A helical minibinder against a staphylococcal glyoxalase-family protein

The surface covered by this binder was a stretch of beta strands and their adjoining loops, where aromatic side chains lay among polar groups and exposed backbone. It belonged to a glyoxalase/fosfomycin resistance/dioxygenase domain-containing protein from Staphylococcaceae.

Target sequence: MQLSPYIIVNDVKKAADFYNSIFGGEIIILNQQKDKILHAEVQINESTVIHLSSNYGKPFSNDNVNLILTFDNLEEEQRVYHALSDNGDPHMPLAKTFFNSMHGQVKDQFGINWLMNCFLK

The starting binder, with 71 residues in three helices: SLTPKEKIQRAGFEVGLLFVNNGLTAKESEKLFKQKLEAIEKEAEDKKAFRKLARKFQRADKEWYKDILAQ

Co-folded model of the target and the binder:
């Protein structure tokens, strides 16, 4: 079984380039009309895929959904947090918690809420 | 399999998110964390060692809620 977030954005190409630059992997275009990409995937690895879809000019909201990123490497967590914060809202800075983790939260430039956690030893 | 420390950390992560993201009060969060620690203790092989470890995290959670609320 696989679970892939299906994310609606107002610019699929820009979002795919953004997430690909942060997470790596391959961009697969699933649908386009002329020069506008309507659907794409960022295939980060065999089990991790972000599916992106155009909003087709309609209103949308991602406020009720949070994506959790769990890290086992602090340097990677810090790099990803910084990258996701670009033109976003890093409303909860990456910091140590009472449950012995480095935790941070950011709403990225596409309105996606990321919760990031790395348990410390 | 998870170590006792890892079980505590994951319980704390859940409670931390409920506090920050779901609007639980500090008092509610403290109570919930205690309940989760008691459930983990019930399964622990060395309950005395577990209680010593759990007390460290319980002291930290109270101060953490204060720090978050002060921001």
């Amino acid at each position: 079984m696989q679970l892939s977030p299906y994310i609606i954005v107002n610019d699929v190409k820009k979002a795919a380039d953004f997430y690909n630059s942060i997470f790596g992997g391959e961009i697969i275009i699933l649908n386009q009309q002329k020069d506008k990409i309507l659907h794409a995937e960022v295939q980060i690895n065999e089990s991790t895929v972000i599916h992106l879809s155009s909003n087709y000019g309609k209103p949308f909201s991602n406020d009720n959904v949070n994506l959790i990123l769990t890290f086992d490497n602090l340097e990677e967590e810090q790099r990803v947090y910084h990258a996701l914060s670009d033109n976003g809202d890093p409303h909860m800075p990456l910091a140590k918690t009472f449950f012995n983790s480095m935790h941070g939260q950011v709403k990225d430039q596409f309105g996606i809420n990321w919760l990031m956690n790395c348990f410390l030893k | 399999s998870l170590t006792p420390k890892e079980k505590i950390q994951r319980a704390g992560f859940e409670v931390g998110l409920l506090f920050v993201n779901n609007g639980l009060t500090a008092k509610e969060s403290e109570k919930l964390f205690k309940q989760k620690l008691e459930a983990i203790e019930k399964e622990a092989e060395d309950k005395k060692a577990f209680r010593k470890l759990a007390r460290k995290f319980q002291r930290a959670d109270k101060e953490w809620y204060k720090d978050i609320l002060a921001q």

All the effects described here were computed from the interfaces of predicted structures, and neither structures nor outcomes were measured. Each round made one replacement in the parent sequence, meaning the best design up to that point, and was judged against it.

Round 1 changed glycine 16 to leucine in the binder's first helix, and predicted affinity rose. Glycine had only grazed the target's Phe98 and Phe99, whereas leucine rested against Thr97, Phe99 and His103. The binder's Val15 also met target Phe98, and its Gln9 gained a hydrogen bond to the backbone of target Phe99 while losing its packing against Asn100. Leucine probably filled an empty space, and may also have steadied the helix. Leu16 entered the parent sequence.

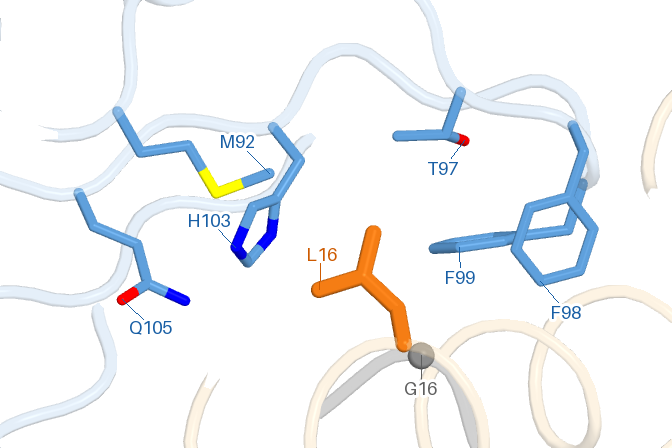
Glycine 16 (old, gray) to leucine (new, orange), with target residues including Thr97, Phe99 and His103 in blue. These views use one predicted model apiece and draw its polar contacts as dashes; the description keeps to bonds found in a majority of the models.

In round 2, glutamine 9 to isoleucine, also in the first helix, was predicted to be strongly deleterious. Glutamine had hydrogen-bonded to the target backbone at Phe99, Asn100 and Leu120 and lain against Phe119. The variant could not be placed reliably on the target, so its contacts were unknown. Isoleucine's side chain cannot form hydrogen bonds, which was a likely cause of the loss, and Gln9 stayed.

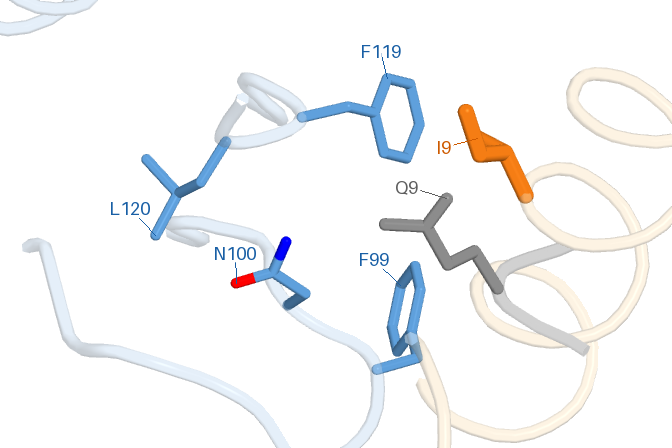
Glutamine 9 to isoleucine, with target Phe99, Asn100, Phe119 and Leu120.

Round 3 changed glutamine 9 to phenylalanine and gave a poorer predicted binder. The ring touched the target's Phe99, Ser101, Asn117 and Phe119, but glutamine's bonds to the backbone were gone. The binder also lost the hydrogen bond from its Lys5 to target Lys121 and the contact of its Phe13 with target Phe119. Added packing apparently could not repay those losses, and the replacement was discarded.

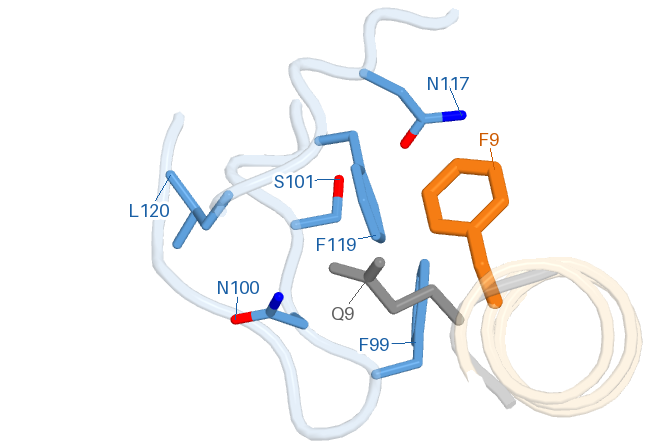
Glutamine 9 to phenylalanine, with target Phe99, Ser101, Asn117 and Phe119.

Asparagine 21 to histidine, farther along the first helix, was predicted in round 4 to weaken binding greatly. Asparagine had formed a hydrogen bond with Gln105 on a target strand, and with histidine no dependable model of the complex emerged. The bulkier ring may have been unable to reproduce the geometry of the small amide. Asn21 was retained.

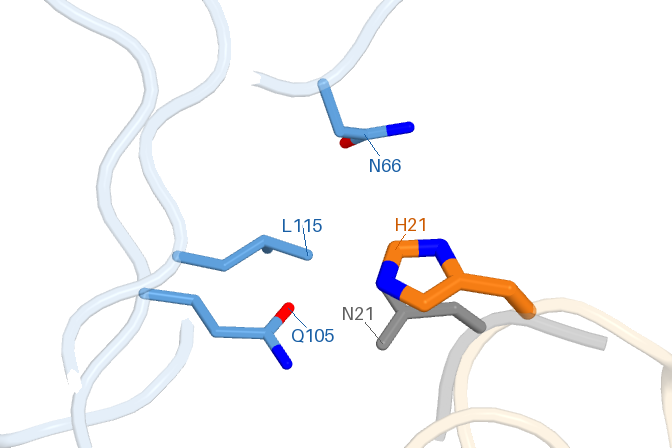
Asparagine 21 to histidine, with target Asn66, Gln105 and Leu115.

When round 5 changed leucine 16 to alanine, predicted affinity fell. Alanine still reached the target's Phe99 but not Thr97 or His103. The contacts that the binder's Gln9 and Val15 had gained in round 1 disappeared too. Since alanine also favors helices, this suggested that leucine contributed through its reach, beyond any stiffening of the backbone. Leu16 remained.

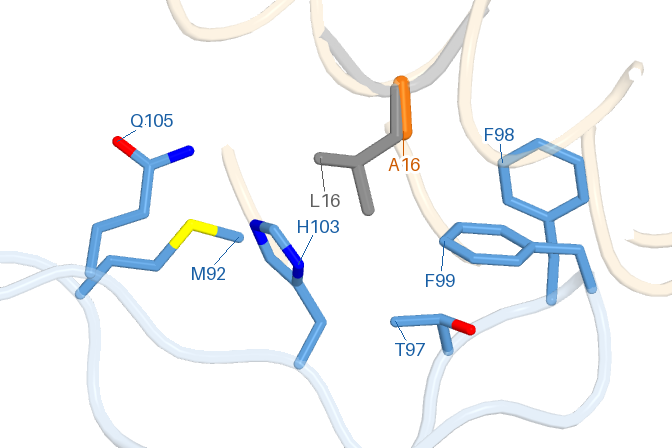
Leucine 16 to alanine, with target Thr97, Phe99 and His103.

Round 6 changed glutamate 41 to phenylalanine in the second helix and was predicted to be neutral. Neither residue made lasting contact with the target, so the new ring presumably had nothing there to bury itself against. The parent sequence was unchanged.

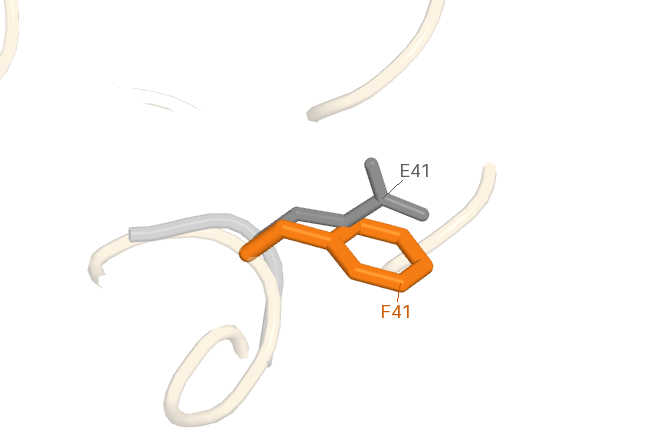
Glutamate 41 to phenylalanine, with no target residue near enough to draw.

In round 7, lysine 5 to arginine, early in the first helix, left predicted affinity about the same. Both residues hydrogen-bonded to the backbone of the target's Lys121. One long, positively charged side chain seemed to serve as well as the other, and arginine was not adopted.

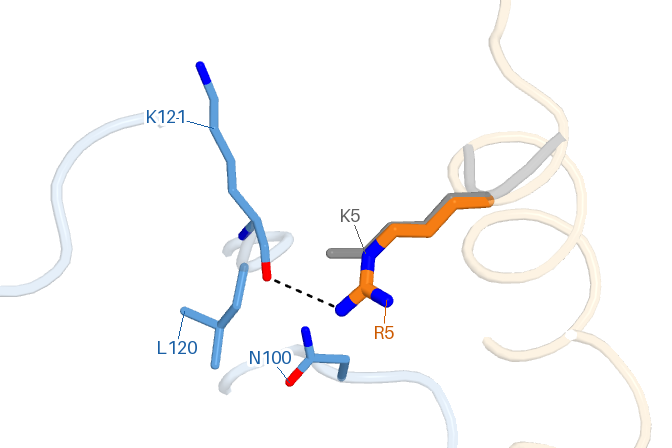
Lysine 5 to arginine, with target Asn100, Leu120 and Lys121.

The design of round 8, leucine 16 to asparagine, was predicted to bind worse. Like alanine, asparagine kept only target Phe99 among leucine's partners, and the same contacts of the binder's Gln9 and Val15 were lost. Asparagine is branched much like leucine but is polar, so the site appeared to favor hydrophobic character as well as bulk. Leucine was again kept.

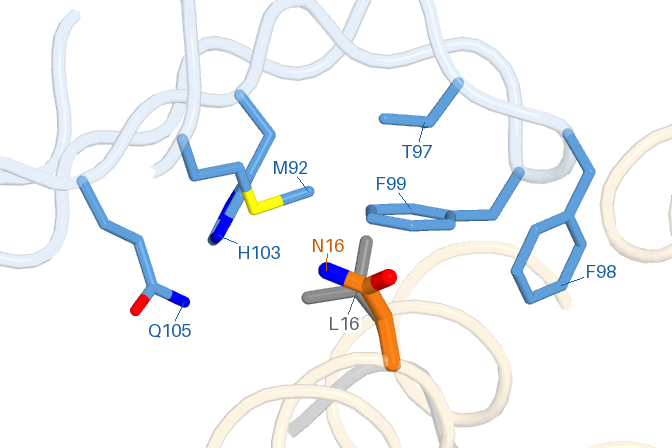
Leucine 16 to asparagine, with target Thr97, Phe99 and His103.

Round 9 changed aspartate 61 to alanine in the third helix, a replacement predicted to be beneficial. Both residues lay against the target's Phe98, which gained a contact with the binder's Tyr65 and lost one with its Val15. A carboxylate pressed against a nonpolar ring gives up water with little in return, so a methyl group was plausibly the better neighbor. Alanine's preference for helices may also have helped. Ala61 was carried forward.

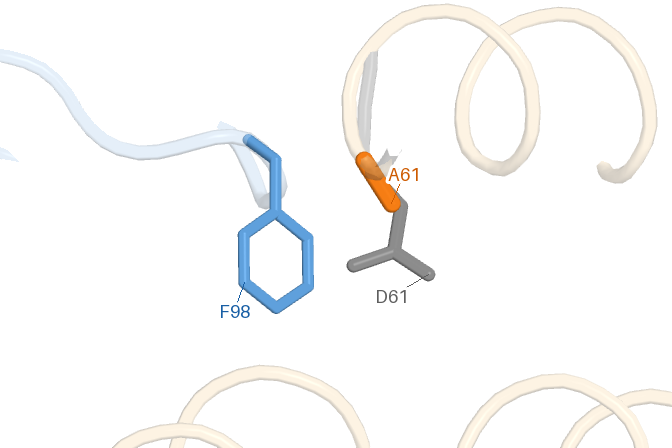
Aspartate 61 to alanine, with target Phe98.

Valine 15 to methionine, in the first helix, made little difference to predicted binding in round 10. In this parent sequence valine only brushed the target's Phe98, and methionine did no more. Its extra length apparently found no useful surface, and Val15 stayed.

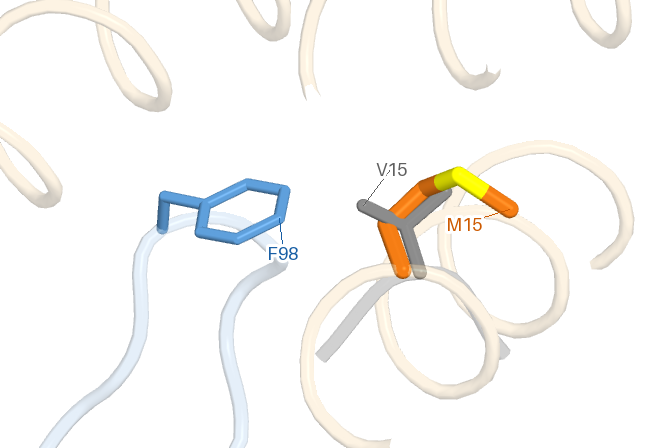
Valine 15 to methionine, with target Phe98.

Round 11 changed lysine 5 to tyrosine, and predicted affinity rose sharply. The hydrogen bond to the backbone of target Lys121 gave way to one with Asn100, in the target loop that also carries Phe98 and Phe99. Tyrosine has fewer rotatable bonds than lysine and may have held its bonding group in place at less cost. Removing a positive charge near the target's lysine could also have contributed. Tyr5 joined Leu16 and Ala61 in the parent sequence.

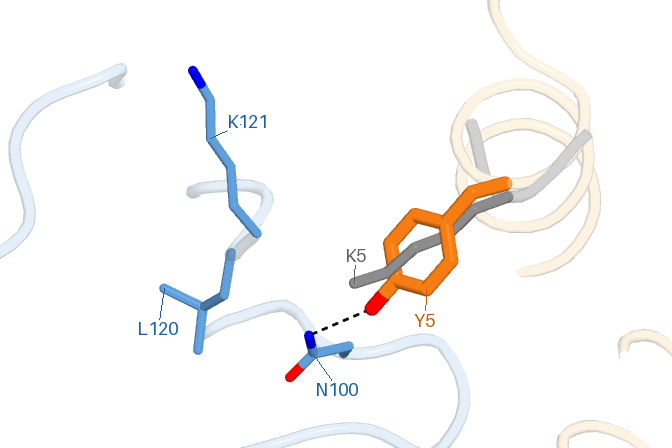
Lysine 5 to tyrosine, with target Asn100, Leu120 and Lys121.

In round 12, glutamine 35 to serine in the second helix was predicted to be neutral. Neither polar side chain engaged the target consistently, which probably explained the indifference. The replacement was set aside.

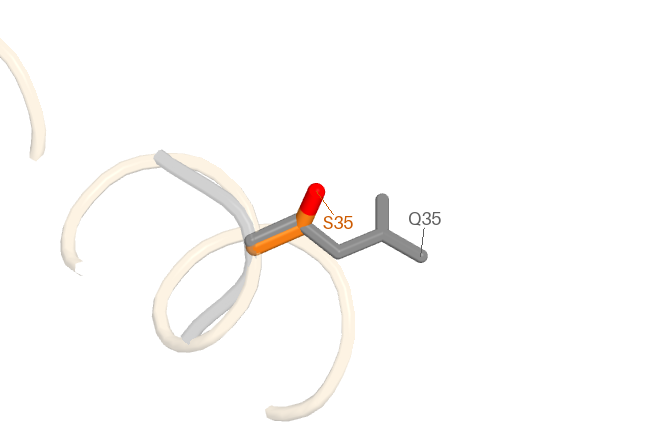
Glutamine 35 to serine, with no target residue close enough to show.

Round 13 changed tyrosine 5 to leucine and was predicted to weaken binding. Leucine lost the hydrogen bond to target Asn100 and found no stable contact of its own. The binder's Phe57 came against target Asn100, while its Arg10 left target Phe119. Hydrophobic bulk alone seemed unable to stand in for tyrosine, which was retained.

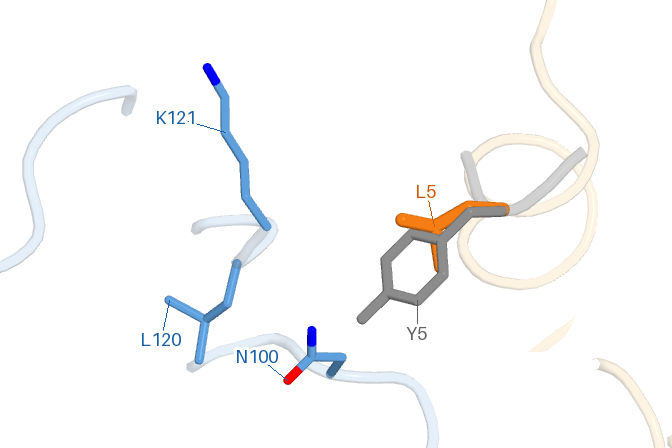
Tyrosine 5 to leucine, with target Asn100, Leu120 and Lys121.

With glutamate 38 to aspartate in round 14, predicted affinity held level. This shortened a side chain in the second helix while preserving its charge, and neither version had a persistent partner on the target. Glu38 remained.

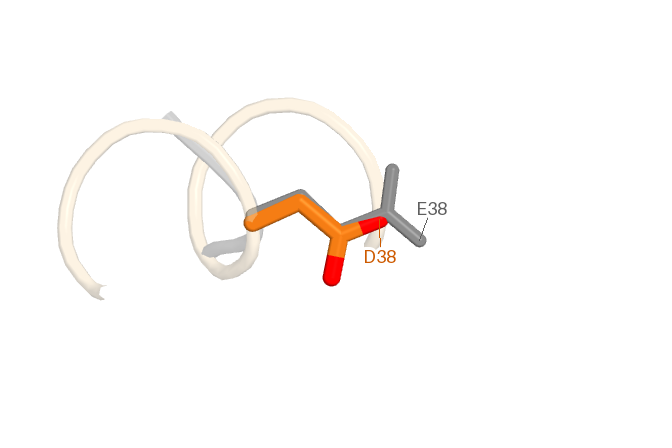
Glutamate 38 to aspartate, with no target residue within drawing distance.

Round 15, glutamate 14 to glutamine, was predicted to bind about as well as the parent sequence. Although the position lay in the first helix among interface residues, it made no sustained target contact with or without its charge. The change was not kept.

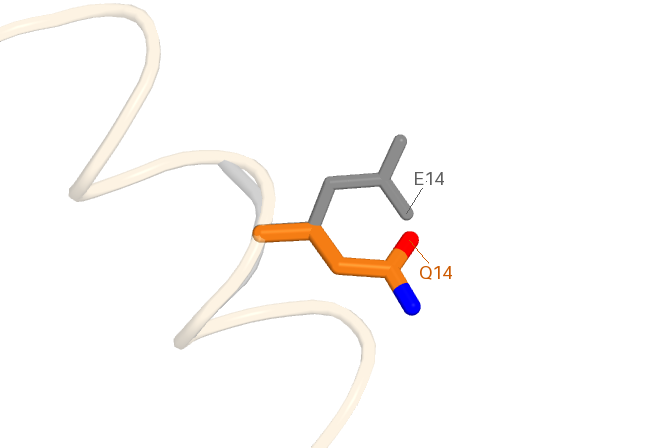
Glutamate 14 to glutamine, with no target residue near enough to appear.

Round 16 changed glutamine 9 to tyrosine and produced a much poorer predicted binder. Tyrosine touched the same target residues as phenylalanine had and added a hydrogen bond to Asn117, but the bonds to the target backbone vanished. The binder's Tyr5 lost its bond to target Asn100, although binder Phe57 gained a contact there, and its Arg10 and Phe13 both parted from target Phe119. The large ring probably disturbed its neighbors, and a hydrogen bond to a different partner did not compensate. Gln9 was kept.

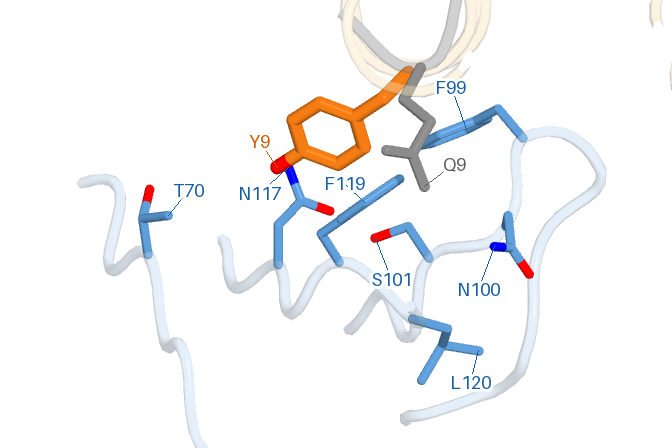
Glutamine 9 to tyrosine, with target Phe99, Asn100, Ser101, Asn117 and Phe119.

In round 17, tryptophan 64 to valine in the third helix made predicted affinity fall steeply. The broad indole had spanned the target's Met92, Thr97 and Phe98, whereas valine reached only Phe98. The binder's Leu16 and Phe57 picked up contacts with that ring, and Leu16 lost target Thr97. This rearrangement apparently could not make up for the surface left uncovered, and Trp64 stayed.

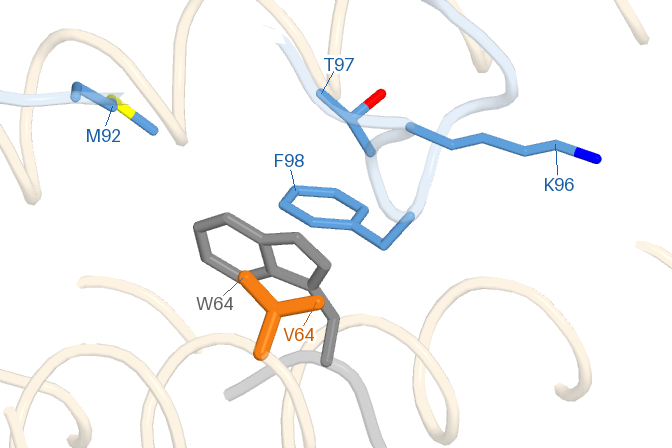
Tryptophan 64 to valine, with target Met92, Lys96, Thr97 and Phe98.

Tyrosine 5 to arginine, in round 18, was predicted to be highly deleterious. Arginine merely skimmed the target's Asn100 and Lys121, forming neither tyrosine's hydrogen bond nor the backbone bond seen in round 7. The loss exceeded that with leucine, hinting that a flexible, positive side chain carried a penalty of its own here. The parent sequence kept Tyr5.

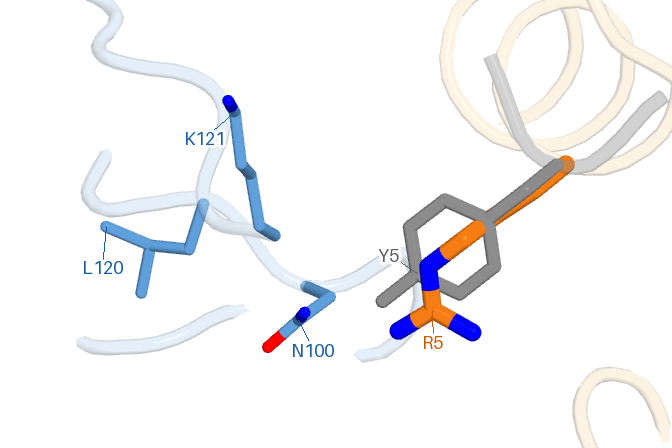
Tyrosine 5 to arginine, with target Asn100, Leu120 and Lys121.

Round 19 changed phenylalanine 33 to asparagine in the second helix, and the variant was predicted to bind worse. Phenylalanine had sat against the target's Phe98, which asparagine scarcely reached. The binder's Phe57 gained a contact with that ring, while its Leu16 lost one with target Met92. The smaller, polar residue probably left a gap in the nonpolar enclosure around Phe98, and it was rejected.

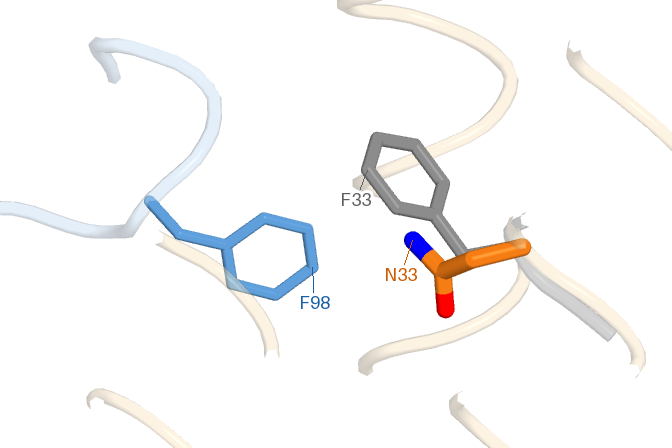
Phenylalanine 33 to asparagine, with target Phe98.

The best design overall combined glycine 16 to leucine, aspartate 61 to alanine and lysine 5 to tyrosine. It was predicted to bind far better than the starting design, and its interface was modelled with confidence.

Final sequence: SLTPYEKIQRAGFEVLLLFVNNGLTAKESEKLFKQKLEAIEKEAEDKKAFRKLARKFQRAAKEWYKDILAQ

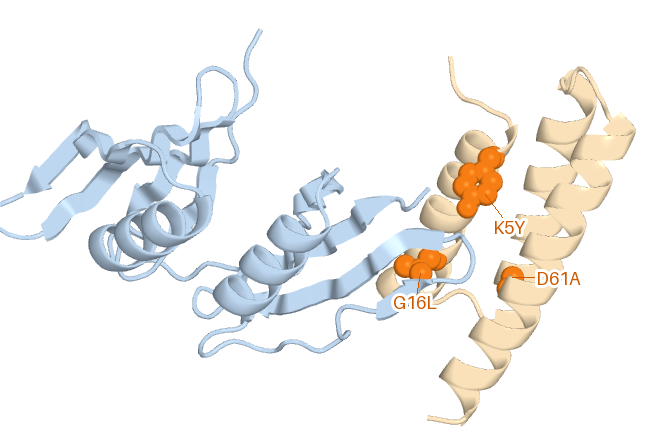
The whole final complex, with the target in pale blue, the binder in pale orange and the side chains that differ from the start as orange spheres.

Against this target, the predictions favored a nonpolar covering for Phe98, Phe99 and the nearby Met92 and Thr97. On the binder, that meant a hydrophobic side chain with leucine's reach at position 16, aromatic rings at 33 and 64, and a small uncharged residue at 61. The binder's Arg10, Phe13, Val20, Phe57, Ala60 and Tyr65 completed the packing across the site, though they were never replaced and their preferences remained untested.

Around that core, the predictions favored uncharged hydrogen-bonding side chains: tyrosine at binder position 5 for target Asn100, glutamine at 9 for the target's loop backbone, and asparagine at 21 for target Gln105. They disfavored hydrophobic or aromatic replacements at 9, histidine at 21, positive charge or leucine at 5, aspartate at 61, small or polar residues at 16, and loss of the rings at 33 and 64. Replacements at binder positions 14, 15, 35, 38 and 41, which had little or no contact with the target, offered no predicted gain.